The target was a DUF3077 domain-containing protein from an unclassified Pseudomonas, possibly a single domain of it.

Target sequence: MEGDDNVGEAKAVTAGELVIILGQYHSAIARLGSGIISLSGALKHSEDVDVKQAADEAWVKLNEFIDCMEGVADGLNALTQKKEA

Starting nanobody, numbered sequentially along the chain: EVQLVESGGGLVQPGGSLRLSCAASGRTDGLLLMGWYRQAPGKGRELVAGIEARYGSTGYADSVKGRFTISRDNAKNTLYLQMNSLRPEDTAVYYCAFLLLERSPFFEYPKRYWGQGTLVTVSS

All structures and outcomes here were computed, and none was checked by experiment.

The first mutant, Y109I in CDR3, gave a predicted decrease in binding. Isoleucine still touched the target's Ala73, as tyrosine had, but the binder's Leu101, Phe107 and Glu108 lost contact with Ala30, His26 and Ser27, respectively. The tyrosine may have helped to hold the surrounding loop in place.

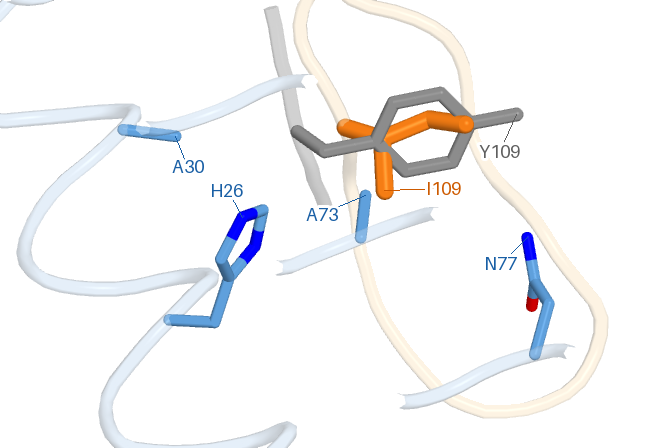
Y109I near target His26, Ala30, Ala73 and Asn77, with the old side chain gray, the new one orange and target residues blue. The close-ups each come from a single predicted structure, whose polar contacts are dashed; the description keeps to bonds found in a majority of the models.

The thing to know about L32F/L99G is that it weakened the modelled interaction. In CDR1, Phe32 traded leucine's contacts with the target's Ser34 and Ile37 for Ile66, which CDR3 position 99 no longer reached as glycine. New polar contacts appeared elsewhere, but CDR2 loosened around the target's Gly41 and Ala42. Either replacement could have been responsible.

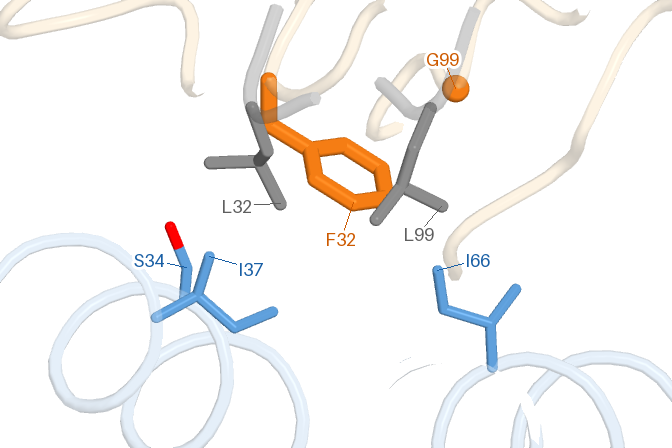
L32F/L99G with target Ser34, Ile37 and Ile66.

Y109L, placed in the baseline, seemed unfavorable to predicted binding. Leucine kept the target's Ala73 and reached His26, but the binder's Phe107 lost His26 and its Phe106 lost Val19. As with isoleucine, a smaller aliphatic side chain apparently supported its neighbors less well than the tyrosine ring.

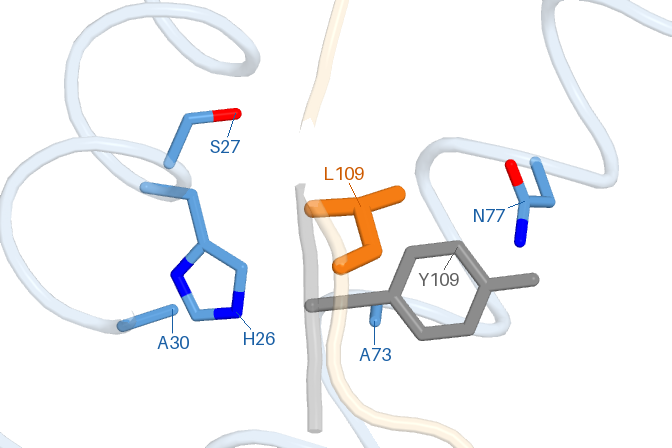
Y109L with target His26, Ser27, Ala30, Ala73 and Asn77.

Relative to the baseline, E108H in CDR3 made the computed interaction weaker. Histidine preserved the backbone hydrogen bond to the target's Ser27. At the target's Arg31, glutamate's salt bridge and close packing gave way to a hydrogen bond, though this comparison alone could not show which difference mattered.

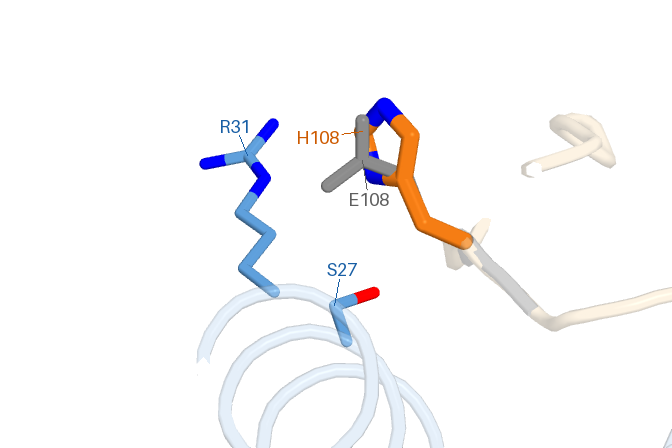
E108H with target Ser27 and Arg31.

For L99R/S104N, both in CDR3, expected affinity declined. Arg99 stayed against the target's Ile66, hydrogen-bonded to Asn63 and formed salt bridges with Asp67 and Glu70, while Asn104 bonded to Asn77, which serine had only grazed. However, other binder residues lost contact with Ile37, Trp59 and Ala30. The polar gains may not have repaid that lost nonpolar packing.

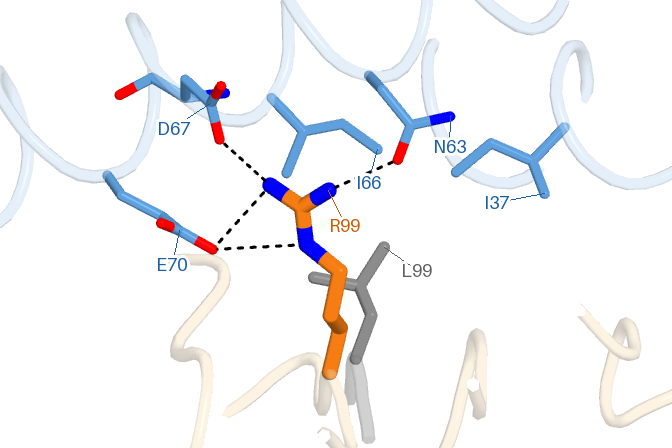
L99R with target Ile37, Asn63, Ile66, Asp67 and Glu70.

According to the prediction, the F107T mutant bound worse than the baseline. This CDR3 phenylalanine had lain against the target's Val19, Gly23, His26, Ala73 and Leu76. Threonine made hydrogen bonds around Gly23, His26 and Ser27 but gave up Val19 and Ala73, and the binder's Arg112 lost its salt bridge to Glu70. A broad hydrophobic ring seemed to suit this patch better.

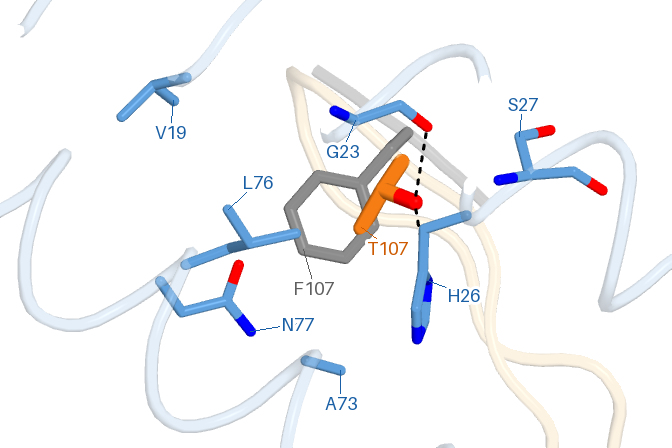
F107T with target Val19, Gly23, His26, Ser27, Ala73, Leu76 and Asn77.

With E52W/E108H, predicted binding was essentially unchanged, and the baseline stayed. In CDR2, Trp52 kept glutamate's contacts with the target's Ile37, Gly41 and Trp59, reached Lys44, and hydrogen-bonded to Ser40 and the Ile37 backbone. His108 held Ser27 but not Arg31. Since E108H alone had fared worse, tryptophan may have offset it, but E52W was never tried separately.

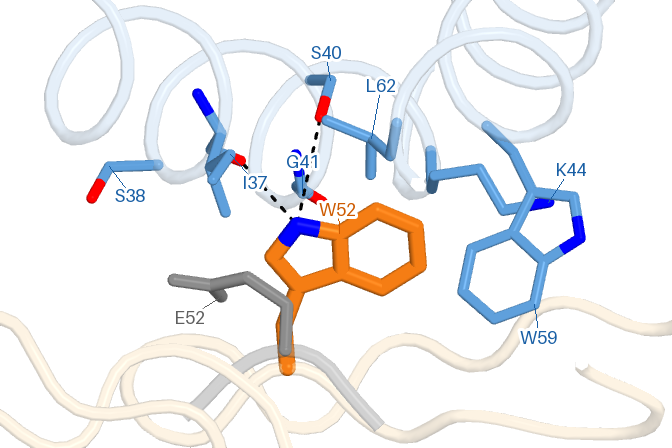
E52W with target Ile37, Ser38, Ser40, Gly41, Lys44, Trp59 and Leu62.

The point about G59R in CDR2 is that it strengthened the modelled interaction, and it was carried forward. Glycine had hardly reached the target's Lys44 and Trp59. Arginine formed a salt bridge with Asp56 and lay against Trp59, although the binder's Glu52 lost that ring. A long side chain with a positive tip plausibly suited an aromatic surface beside an acid.

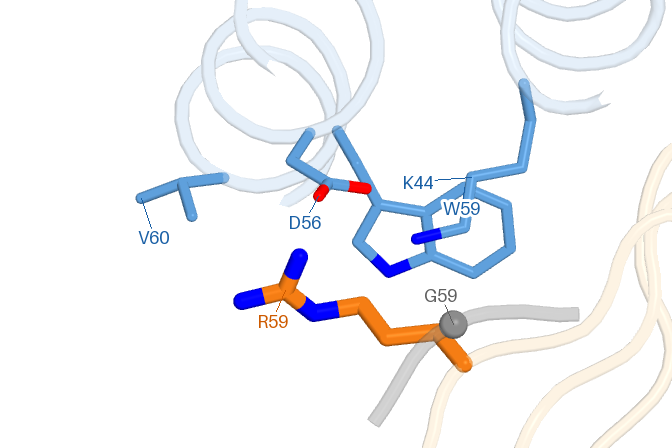
G59R with target Lys44, Asp56, Trp59 and Val60.

Added to this new baseline, E108V appeared favorable to predicted binding and was also kept. Valine retained the backbone hydrogen bond and packing at the target's Ser27 while giving up the salt bridge to Arg31. That bridge was evidently dispensable, so its loss alone was unlikely to explain the histidine result. The contacts did not reveal why valine did better.

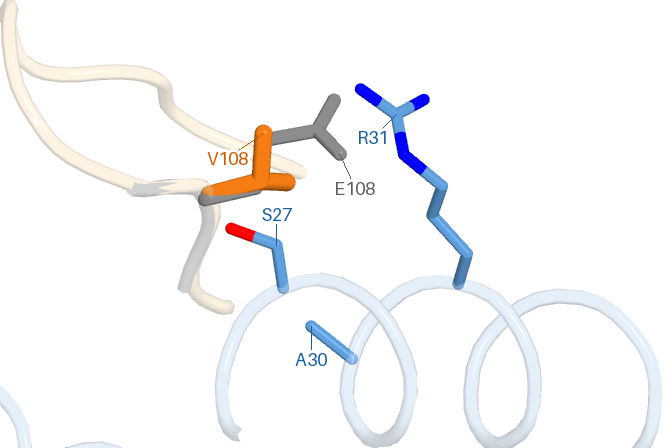
E108V with target Ser27, Ala30 and Arg31.

Compared with that baseline, L32F made the computed interaction much weaker. Phenylalanine kept the target's Ile37 but again left Ser34 for Ile66. In CDR2, the binder's Glu52 lost Gly41, and Tyr55 and Ser57 lost their hold on His45. The bulkier ring may have shifted the nanobody, and it could have contributed to the earlier L32F/L99G decline.

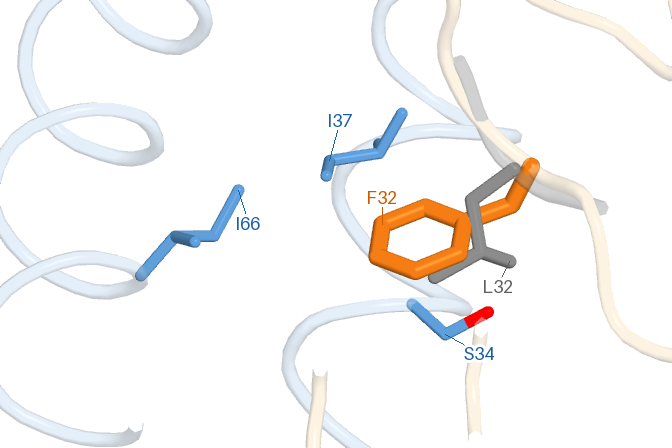
L32F with target Ser34, Ile37 and Ile66.

For L33Q/P110F, expected affinity improved greatly, and the mutant became the baseline. In CDR1, Gln33 touched the target's Ile37 and Trp59 just as leucine had. In CDR3, Pro110 had met only Met69, whereas phenylalanine spread across Ala30, Gly33, Ile37, Phe65, Ile66 and Met69. Filling this hydrophobic patch was a plausible source of the gain, but neither replacement was tested alone.

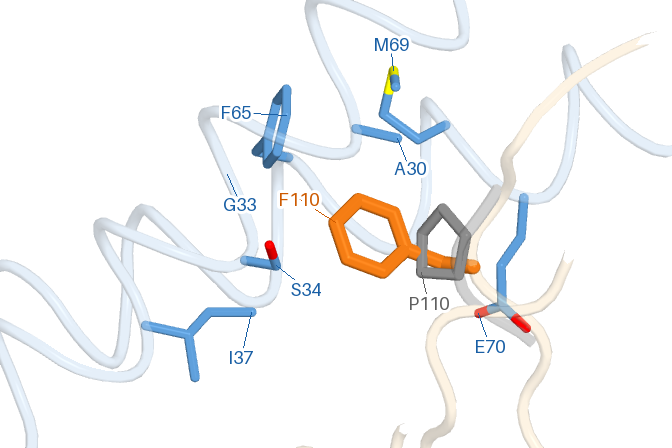
P110F with target Ala30, Gly33, Ser34, Ile37, Phe65, Met69 and Glu70.

The L99F mutant was predicted to bind worse than the baseline. Like leucine, phenylalanine rested on the target's Ile66, but the binder's Leu32 and Glu52 lost Ile37, and Gln33 lost Trp59. With the glycine and arginine mutants, each carrying another replacement, this suggested that leucine fitted here without disturbing nearby packing.

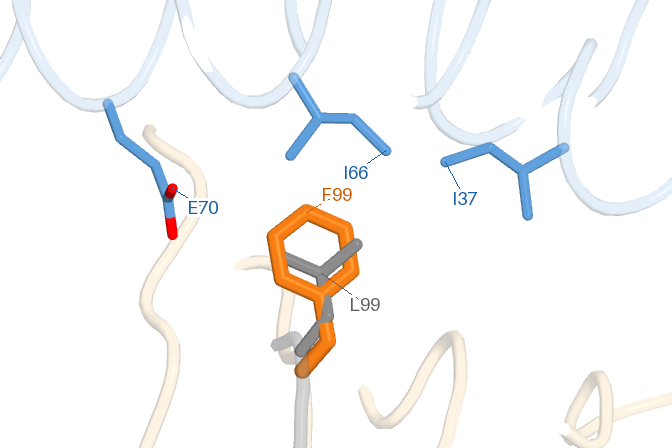
L99F with target Ile37, Ile66 and Glu70.

I51K in CDR2 brought no real change in predicted binding and was not kept. Both side chains only brushed the target's Trp59, so the added charge found no partner. The binder's Glu52 lost its contact with Ile37 at no evident cost.

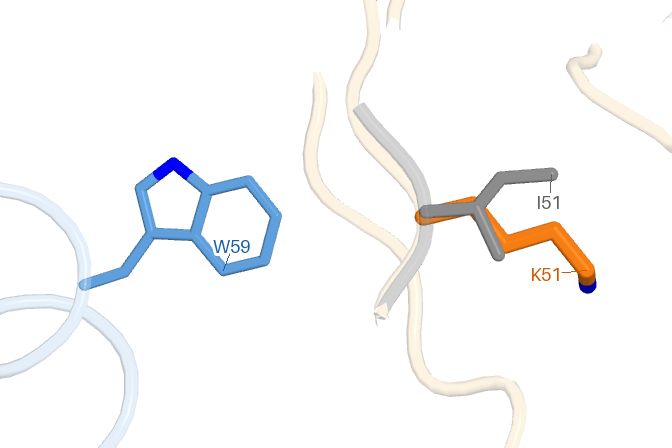
I51K with target Trp59.

What mattered about L32H was that it left the modelled interaction about the same, so leucine stayed. Histidine kept the target's Ser34 and Ile37 and added a hydrogen bond to Ser34, while CDR3 gained Ser34 but lost some packing at Ala30, Arg31 and Phe65. Unlike phenylalanine, this smaller, polar ring preserved leucine's contacts, which may explain why it was tolerated.

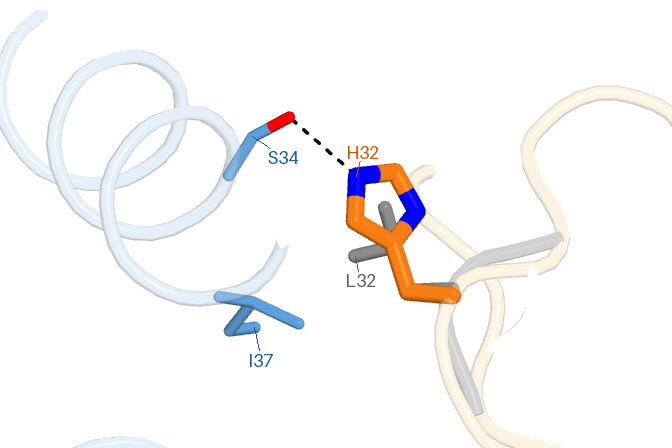
L32H with target Ser34 and Ile37.

T58V in CDR2 seemed inconsequential for predicted binding and was set aside. Threonine and valine, similar in shape, both barely reached the target's Lys44, and no other contact changed.

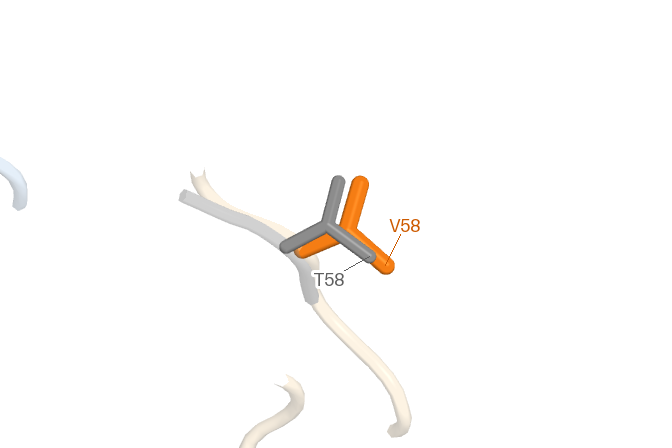
T58V, with no target residue close enough to be drawn.

Relative to the baseline, S57V in CDR2 made the computed interaction far weaker. Valine still touched the target's Gly41, Lys44 and His45, but lacked the hydroxyl that had bonded to the Gly41 backbone. The binder's Leu32 also lost Ile37, and Glu52 lost Ile37 and Gly41. The small serine probably anchored the loop close to the helix, where a branched side chain fitted poorly.

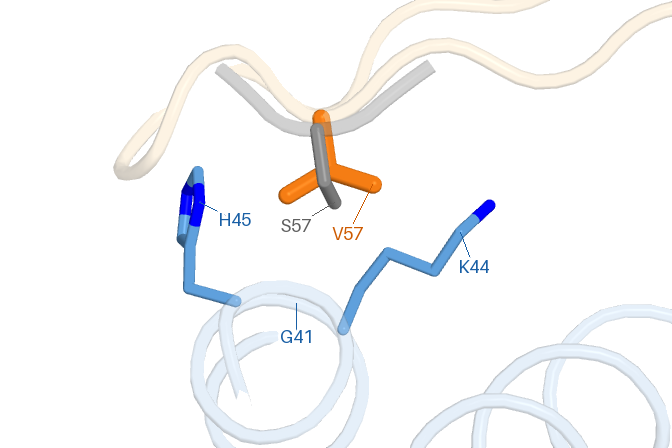
S57V with target Gly41, Lys44 and His45.

The best design overall therefore carried L33Q/G59R/E108V/P110F. It had a confidently modelled interface and was predicted to bind far better than the starting nanobody.

Final sequence: EVQLVESGGGLVQPGGSLRLSCAASGRTDGLLQMGWYRQAPGKGRELVAGIEARYGSTRYADSVKGRFTISRDNAKNTLYLQMNSLRPEDTAVYYCAFLLLERSPFFVYFKRYWGQGTLVTVSS

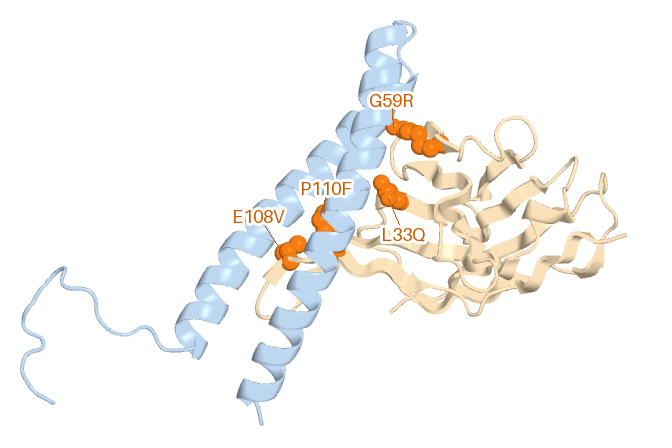
The whole final complex, with the target pale blue, the binder pale orange and side chains that differ from the start as orange spheres.

For this target, the predictions favored aromatic side chains in CDR3: Phe107 against the target's His26, Ala73 and Leu76, Tyr109 beside Ala73, and Phe110, introduced together with Gln33, over the patch around Ile37, Phe65 and Met69. They favored leucine at binder position 99 against Ile66, and leucine or histidine at 32 against Ser34 and Ile37. At 108, valine did better than glutamate despite the neighboring Arg31.

The favored polar contacts were those of the binder's Ser57 with the Gly41 backbone and its Arg59 with Asp56, beside the target's Trp59. The binder's Arg112 also paired with Asp67 and Glu70, though it was never varied, while positions 51 and 58 tolerated the replacements tried. The predictions argued against phenylalanine at 32 or 99, valine at 57, histidine alone at 108, giving up the rings at 107 or 109, and adding polar bonds at the expense of established hydrophobic packing.